# Side-chain swaps in a minibinder against an Eisenbergiella SDR family oxidoreductase

Burying a nonpolar side chain is usually favorable, but burying a charge or a backbone amide is costly unless it finds a partner. This site, on an SDR family oxidoreductase from Eisenbergiella, presented both kinds of chemistry to a 70-residue minibinder: greasy helix and strand surfaces lay beside arginines and glutamates. Nobody measured binding, and every structure and outcome here came from prediction.

Target sequence: MLKEGANVVAGAGGGSTGTVLETPAEDWRSQYEIKVGGVLNTVKPAVKELLKAEAPRIVIINGITANIPDSHMAAVSASRAAVKQVAYMLAQALAPDICVNTINLGAIDTERQLARYKKSQSLLSFEAWKEEEAKRRGIPFGRLGRAEEVTPVVLLLLSPLSSYITGSSVDIDGGLNIHWK

Starting binder: DDEDDVLVKIIKLADGNKAEVTEIYKNKKTGKYSIKEESGDLVDALVDAFSKYDVDDIKGPQPIIIADLN

Predicted complex (target, then binder):
Amino acid sequence: MLKEGANVVAGAGGGSTGTVLETPAEDWRSQYEIKVGGVLNTVKPAVKELLKAEAPRIVIINGITANIPDSHMAAVSASRAAVKQVAYMLAQALAPDICVNTINLGAIDTERQLARYKKSQSLLSFEAWKEEEAKRRGIPFGRLGRAEEVTPVVLLLLSPLSSYITGSSVDIDGGLNIHWK
Amino acid sequence: DDEDDVLVKIIKLADGNKAEVTEIYKNKKTGKYSIKEESGDLVDALVDAFSKYDVDDIKGPQPIIIADLN
């Protein structure tokens, strides 16, 4: 497995769509290498050093499309689902010595939102545009999350307070992935 | 730089609410890997990472691996 295979970004795709039927094979492979390869190439070499620690823990940041695929980001969605499974297998393989948990992020108010807003040429204010984006996505909280809202969960999963938690996957998504039983 | 893809970001916890941040890049033209390392406040590093991790970004995805060495 080569670390250098993860650099292809689909943004220049010559007009192809991101749907399952139209996504070219190299995009599927590229996304898999970036996401799964990125996790494995980081975790595997770190195991020896982590085992020297008193209570080593790993938190993997993934995206909510692992659980709610985006039909226009098929390769990304599938690859994030694969990361979820790899994280589960890492947790099993590294127990009891190292806890491994995953956070699935929903729509966060990132630096990329301003660029998207400017490209949209929307007549709304930036804040109103972000609220409309949350509505469009069906986020029950009606807003994008803030970066500061993610950190407490990460800190918990990295602390001794989570000593009985491994192989878990936590959605931080403003309720986007609420399932009816 | 602008010609590099960020492949992965690693945030290692250190004593005293400090973090060591490692970013692994691949240069688009040469295909060579490089590593950038910085240290700083843990909470600031986390907020910065999550301000940049965009689930809708199909360019240069940035998986984040956070490991506690304490």
């Amino acid at each position: 497995m080569l670390k250098e295979g993860a650099n292809v970004v689909a943004g220049a795709g010559g007009g192809s769509t991101g749907t399952v039927l139209e996504t070219p094979a190299e995009d599927w492979r590229s996304q898999y290498e970036i996401k799964v390869g990125g996790v494995l190439n980081t975790v595997k070499p770190a195991v020896k050093e982590l085992l020297k620690a008193e209570a080593p823990r790993i938190v993997i940041i993934n995206g909510i499309t692992a659980n709610i695929p985006d039909s226009h980001m098929a390769a990304v969605s599938a690859s994030r689902a694969a990361v979820k499974q790899v994280a589960y297998m890492l947790a099993q393989a590294l127990a009891p010595d190292i806890c491994v948990n995953t956070i699935n992020l929903g729509a966060i108010d990132t630096e990329r939102q301003l660029a998207r807003y400017k490209k949209s040429q929307s007549l709304l204010s930036f804040e109103a545009w972000k609220e409309e984006e949350a509505k469009r996505r069906g986020i029950p909280f009606g807003r994008l999350g803030r970066a500061e809202e993610v950190t407490p969960v990460v800190l918990l999963l990295l602390s001794p307070l989570s000593s009985y938690i491994t192989g878990s996957s936590v959605d931080i998504d403003g309720g986007l992935n609420i399932h009816w039983k | 730089d602008d010609e590099d893809d960020v492949l992965v970001k690693i945030i290692k916890l250190a004593d005293g609410n400090k973090a060591e941040v490692t970013e692994i890049y691949k240069n688009k033209k040469t295909g060579k890997y490089s590593i950038k390392e910085e240290s700083g406040d843990l909470v600031d590093a986390l907020v910065d990472a999550f301000s940049k991790y965009d689930v809708d970004d199909i360019k240069g995805p940035q998986p984040i691996i956070i490991a506690d060495l304490n």

A script chose the swaps, all in the binder. Each mutant was built on and compared with the current lead, the best design up to that point.

Mutant 1. Asp56 went to Asn. This loop aspartate had formed a salt bridge with the target's Arg137, while lying near the like charge of target Asp70. The predicted effect was a looser hold on the target. The mutant could not be placed reliably. Asparagine keeps the shape but drops the charge, so the attraction had probably outweighed the repulsion.

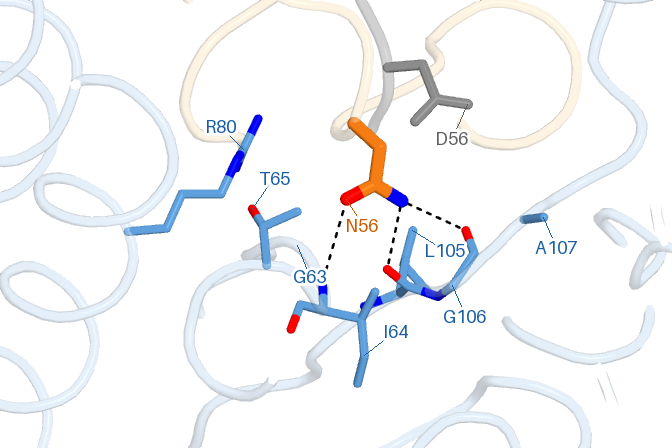
Asp56 to Asn near target Thr65 and Arg80, with the old side chain in gray, the new one in orange and target residues in blue. Dashes in these pictures mark polar contacts in a single prediction; the description keeps to bonds found in a majority of the models.

Mutant 2. Val8 went to Gly and Asp57 to Glu. The valine had grazed target Gly38 and Thr42, and the aspartate had paired with target Arg112. Predicted binding dropped, and no trustworthy pose emerged. Glycine can destabilize a strand, and glutamate holds its charge farther out, so either swap could have been responsible.

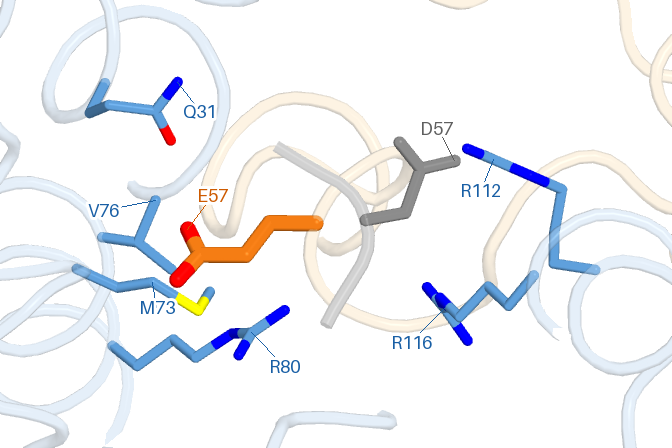
Asp57 to Glu, overlaid near target Arg80, Arg112 and Arg116.

Mutant 3. Lys52, in the binder's helix, went to Ala. It had rested against target Glu111. The modelled grip loosened, and the binder's position became uncertain. Alanine lacks both the long chain and the positive charge, either of which may have suited that acidic neighbor.

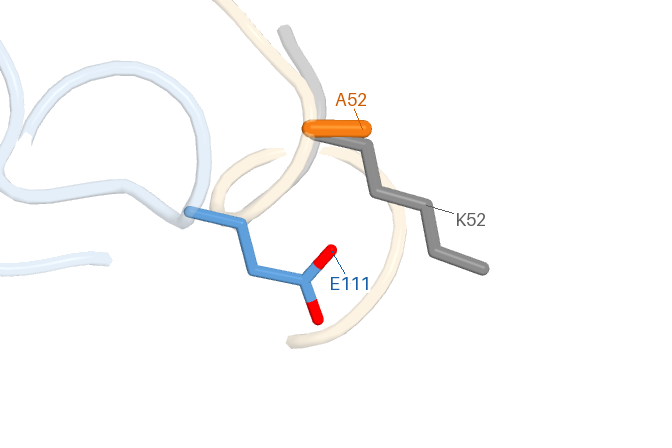
Lys52 to Ala beside target Glu111.

Mutant 4. Leu7 went to Phe and Lys26 to Gln, two strand positions with no steady target contact. This binder was expected to bind about as avidly as the current lead, which stayed in place. Neither new residue found a steady partner, which may explain the level result, although the binder adopted a different pose.

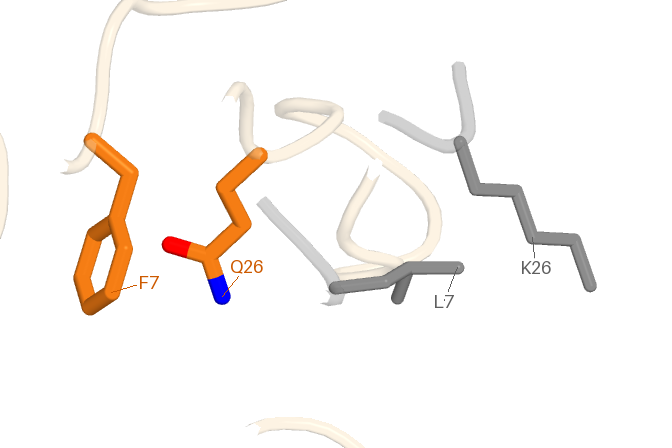
Leu7 to Phe and Lys26 to Gln in superimposed binders, with no target residue close enough to draw.

Mutant 5. Ile10 went to Thr and Leu69 to Ser. They had lain against target Thr42 and Leu50, respectively. The computed verdict on binding was a loss, with no dependable placement. Both swaps replaced a nonpolar contact with a smaller, hydroxyl-bearing side chain, a plausible cost that could not be divided between them.

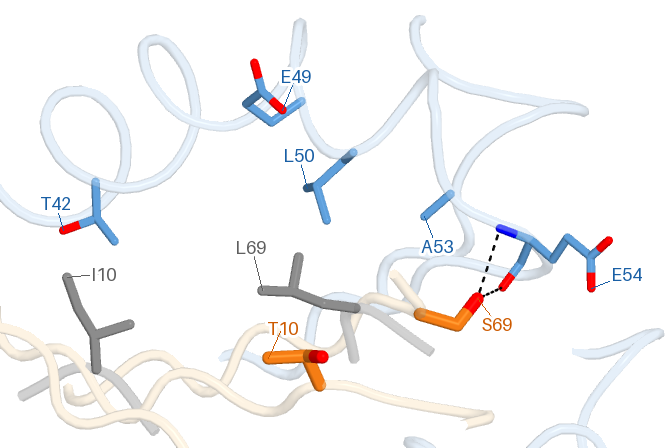
Ile10 to Thr and Leu69 to Ser near target Thr42 and Leu50.

Mutant 6. Ile10 went to Leu and Phe50 to Ala. The isoleucine had touched target Thr42, while the ring had nestled among target Ile61, Ala147, Val150 and Val154. The pair probably left the binder binding less tightly, and the model settled on no clear arrangement. Stripping the ring from a greasy patch was the likelier cause, though the leucine could have contributed.

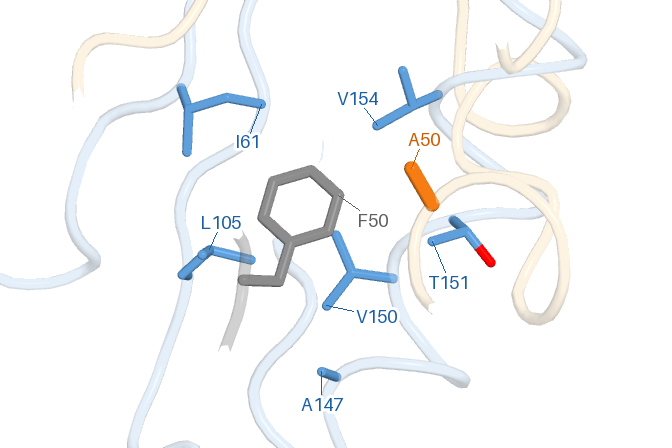
Phe50 to Ala, overlaid among target Ile61, Ala147, Val150 and Val154.

Mutant 7. Tyr53 went to Asn. This loop tyrosine had leaned on target Ile61, Asn62 and Leu105. The predicted hold was looser, and the docking became doubtful. A short amide presumably could not cover the nonpolar surface that the ring had reached.

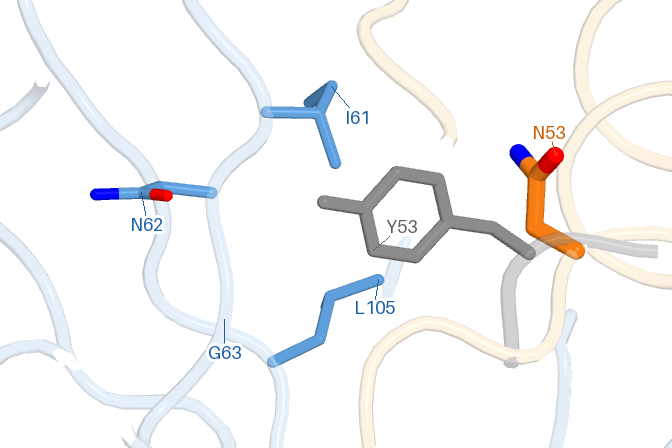
Tyr53 to Asn beside target Ile61, Asn62 and Leu105.

Mutant 8. Phe50 went to His, this time as the only swap, in the patch formed by target Ile61, Ala147, Val150 and Val154. Predicted binding fell, again without a credible pose. Histidine is aromatic but smaller and more polar. Together with the alanine mutant, this suggested that the patch needed nonpolar bulk.

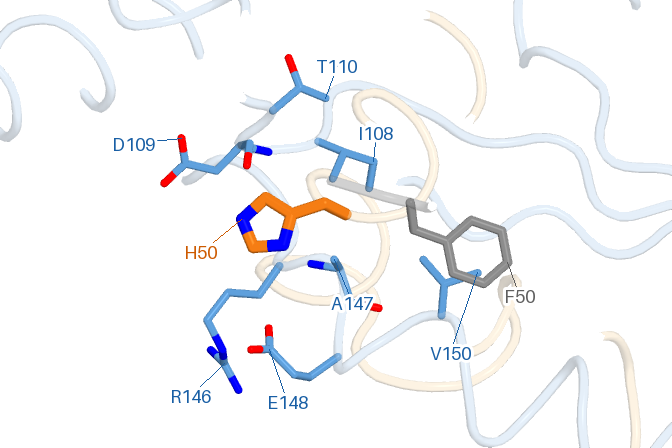
Phe50 to His, overlaid near target Ala147, Glu148 and Val150.

Mutant 9. Ile35 went to Ser and Leu69 to Val. The former had made no steady target contact, and the latter had touched target Leu50. The modelled grip tightened, and this mutant became the current lead, carrying both swaps forward. Val69 kept the Leu50 contact, Ser35 stayed clear of the target, and binder Tyr53 gained a hydrogen bond to the backbone of target Asn62. That bond may have helped, but the contacts did not reveal which swap mattered.

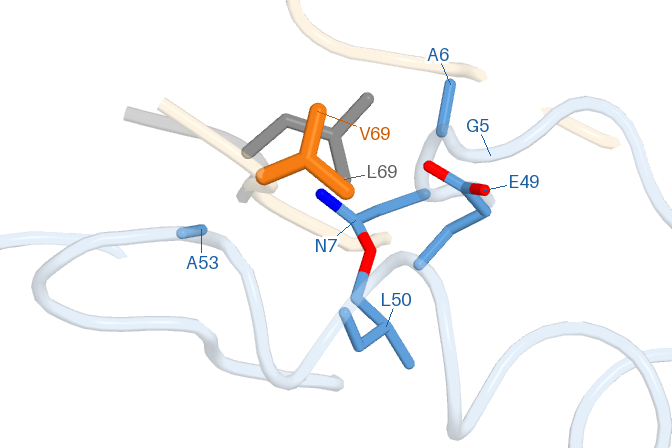
Leu69 to Val near target Glu49, Leu50 and Ala53.

Mutant 10. Ile58 went to Val and Lys59 to Asn. In the current lead, the isoleucine had met target Thr17, and the lysine had brushed target Gly13, Gly14 and Gly15. This binder was expected to bind less avidly than the lead, and its position was unresolved. Shortening both side chains may have cost the loop its reach, but neither swap was tested alone.

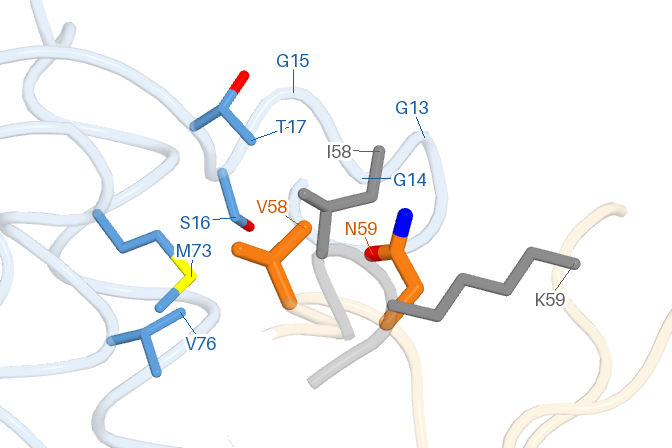
Ile58 to Val and Lys59 to Asn near target Gly13 to Thr17.

Mutant 11. Val47, in the binder's helix, went to Lys. It had sat against target Glu148. The computed verdict was a large loss, and no convincing complex formed. A lysine beside a glutamate looks attractive on paper, but this spot may have needed a compact nonpolar group, with little room or water for a long charged one.

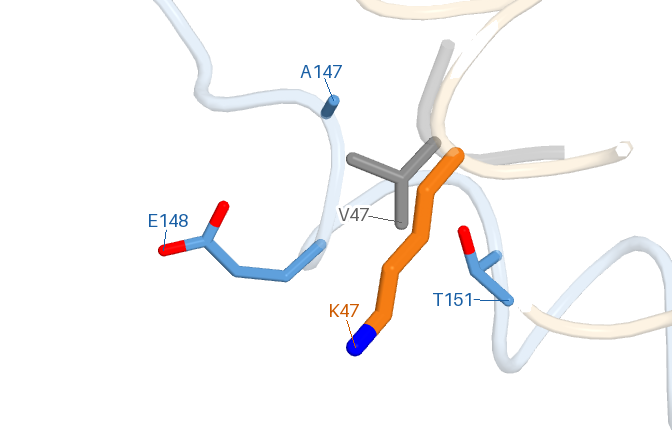
Val47 to Lys near target Ala147, Glu148 and Thr151.

Mutant 12. Pro63, in the binder's fourth strand, went to Ile. The proline had touched target Lys35 and Val39. In the prediction, the swap left the binder binding far more tightly, and it was carried forward in the new current lead. Ile63 lay against target Ile61 and hydrogen-bonded to it, backbone to backbone. Proline has no amide hydrogen to donate and suits strands poorly, so isoleucine probably allowed better pairing.

The pose shifted too. Binder residues 63, 65 and 67 now paired with target Ile61, Val59 and Arg57, jobs done by residues 64, 66 and 68 in the starting design. Binder Leu7, Val55 and Asp56 gained contacts with target Ile34, Leu105 and Gly63, respectively. Binder Asp48 escaped the like charge of target Glu111, while binder Tyr53 lost its Ile61 contact and its bond to Asn62.

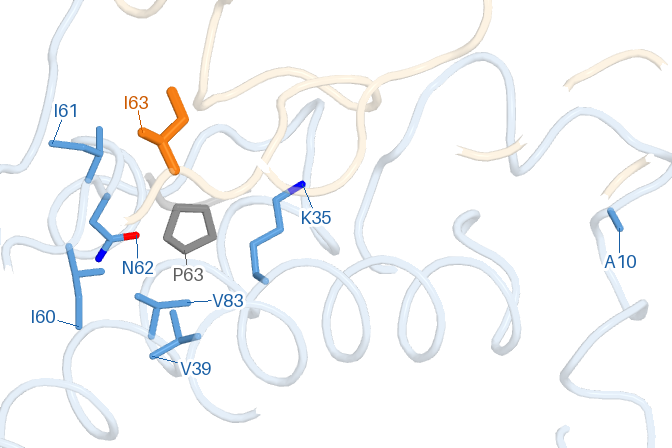
Pro63 to Ile near target Lys35, Val39 and Ile61.

Mutant 13. Ser51 went to Thr and Asp56 to Val. The serine had shared a backbone hydrogen bond with target Glu111. The aspartate had by now formed a salt bridge with target Arg80 and hydrogen bonds to target Thr65 and the backbone of Ile64 and Thr65. The predicted hold was far looser. The binder sat differently, with Thr51 lacking a steady contact and Val56 against target Ser159. Valine cannot sustain that polar network, a likely cause, although the threonine may have shared the blame.

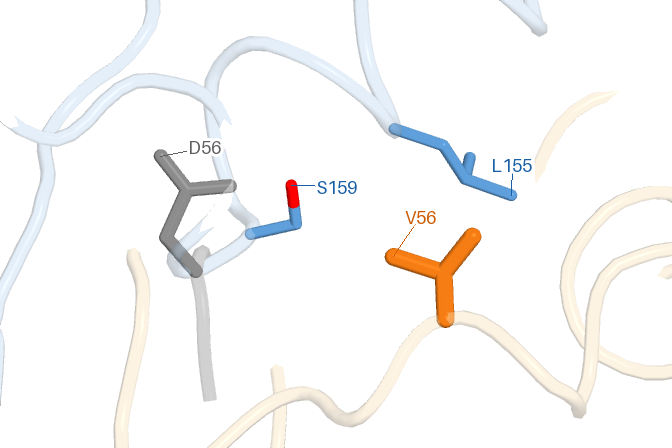
Asp56 to Val in superimposed binders, near target Leu155 and Ser159.

Mutant 14. Gly60 went to Phe and Ala67 to Asp. The glycine's backbone had hydrogen-bonded to target Lys35, and the alanine had paired with the backbone of target Arg57 while touching target Leu158. Predicted binding dropped sharply. In a different pose, Phe60 just grazed target Ala53, while Asp67 paired with target Ile61 and formed salt bridges with Lys35 and Arg80. Either lost loop flexibility or a charge beside Leu158 could have disfavored the old arrangement, and the new salt bridges evidently did not compensate.

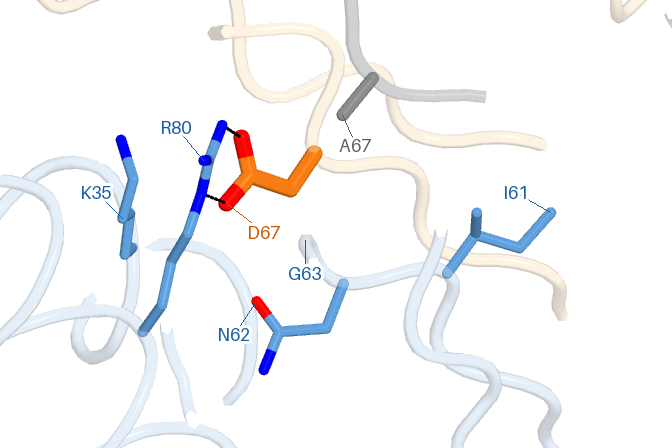
Ala67 to Asp in superimposed binders, near target Lys35, Ile61 and Arg80.

Mutant 15. Gln62 went to Asp. The glutamine had lain along target Lys35 and Val39, hydrogen-bonding to target Arg80 and the backbone of target Ile61. The modelled grip loosened greatly. Asp62 made a salt bridge with Lys35 but lost both hydrogen bonds and the Val39 contact. Elsewhere, binder Phe50 and Tyr53 picked up target Leu105 as binder Val55 lost it. Aspartate is shorter and has no side-chain donor, so it probably could not span the same partners.

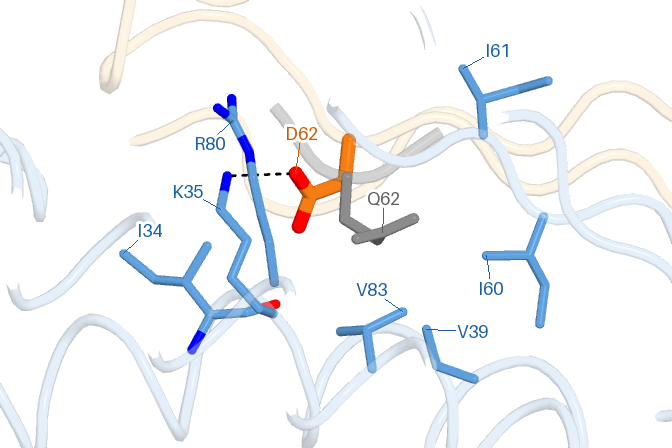
Gln62 to Asp among target Lys35, Val39, Ile61 and Arg80.

Mutant 16. Lys52 went to Gln and Gln62 to Phe. The lysine had only skimmed target Thr110, Glu111 and Arg112, whereas the glutamine had bonded to target Ile61 and Arg80. This binder was expected to bind far less avidly than the current lead, and could not be docked with confidence. Phenylalanine, like aspartate, cannot reproduce glutamine's hydrogen bonding. However, removing Lys52 had been unfavorable before, so both swaps remained suspects.

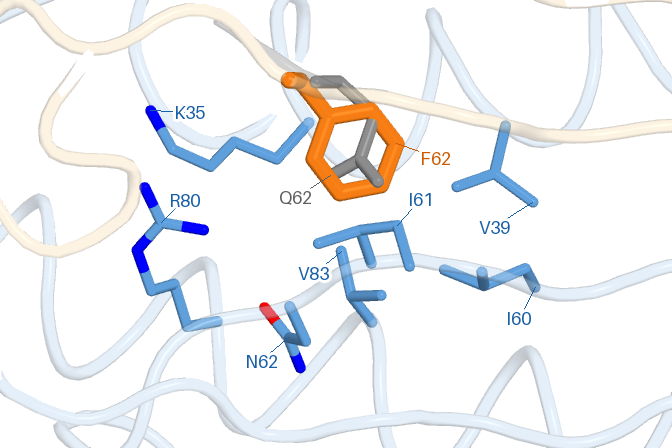
Gln62 to Phe among target Lys35, Val39, Ile61 and Arg80.

Mutant 17. Ile10, in the binder's first strand, went to Asn. It had rested on target Thr42. The computed verdict was a large loss. The binder took another pose, in which Asn10 had no steady contact. Isoleucine's branched, nonpolar shape may have supported both the strand and the interface. The earlier threonine and leucine mutants fitted this reading, though each had carried a second swap.

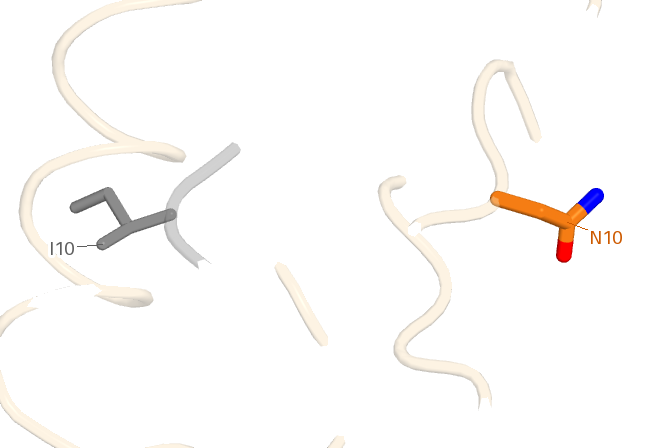
Ile10 to Asn in superimposed binders, with no target residue close enough to draw.

Mutant 18. Ala67 went to Met. The alanine had tucked against target Leu158 and paired with the backbone of target Arg57. The prediction left the binder binding much less tightly. In a changed pose, Met67 paired with target Ile61 and touched Lys35, Val39, Asn62 and Val83. Aspartate had moved to much the same place, suggesting that the original spot had room only for a small side chain.

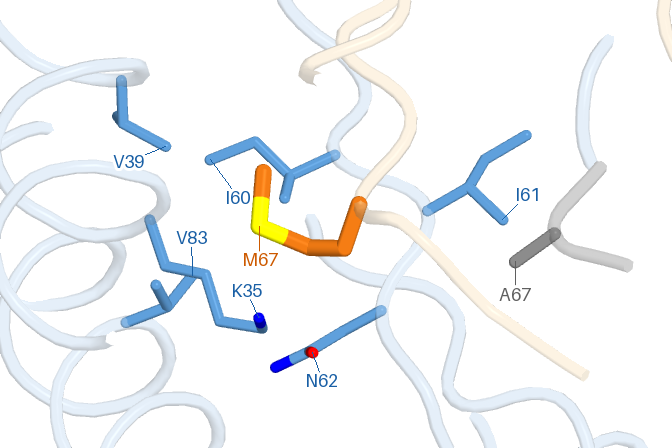
Ala67 to Met in superimposed binders, near target Lys35, Val39, Ile61 and Val83.

The best design overall was mutant 12, carrying Ile35 to Ser, Pro63 to Ile and Leu69 to Val. It was predicted to bind far better than the starting binder, with a confidently modelled interface.

Final binder: DDEDDVLVKIIKLADGNKAEVTEIYKNKKTGKYSSKEESGDLVDALVDAFSKYDVDDIKGPQIIIIADVN

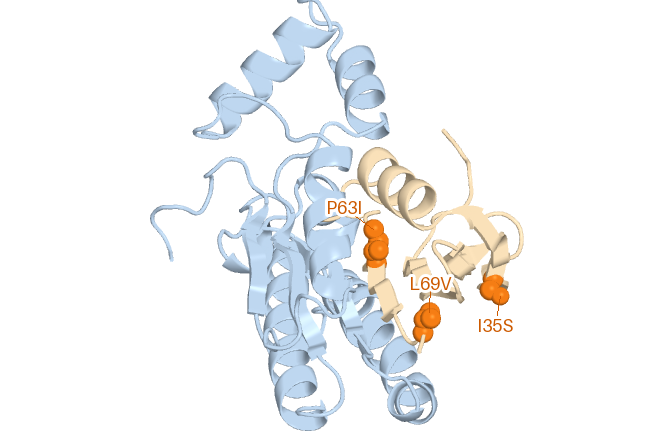
The final complex, with the target in pale blue, the binder in pale orange and side chains that differ from the start as orange spheres.

For this target, the predictions favored a binder strand paired with target Arg57, Val59 and Ile61, with isoleucine rather than proline at binder position 63 and a small alanine at 67. They favored nonpolar contacts around it: binder Phe50 in the patch by target Val150 and Val154, Val47 against target Glu148, and Ile10 on target Thr42. Binder Tyr53 and Lys52 mattered in the starting pose, though their later roles were less clear.

On the polar side, the predictions favored glutamine at binder position 62 and aspartate at 56, both engaging target Arg80. Binder Asp54 and Asp57 faced target Arg112 and Arg116, but neither was tested alone. They argued against polar replacements at the greasy contacts, bulk at position 67, and giving up well-placed hydrogen bonds or packing for the promise of a new salt bridge.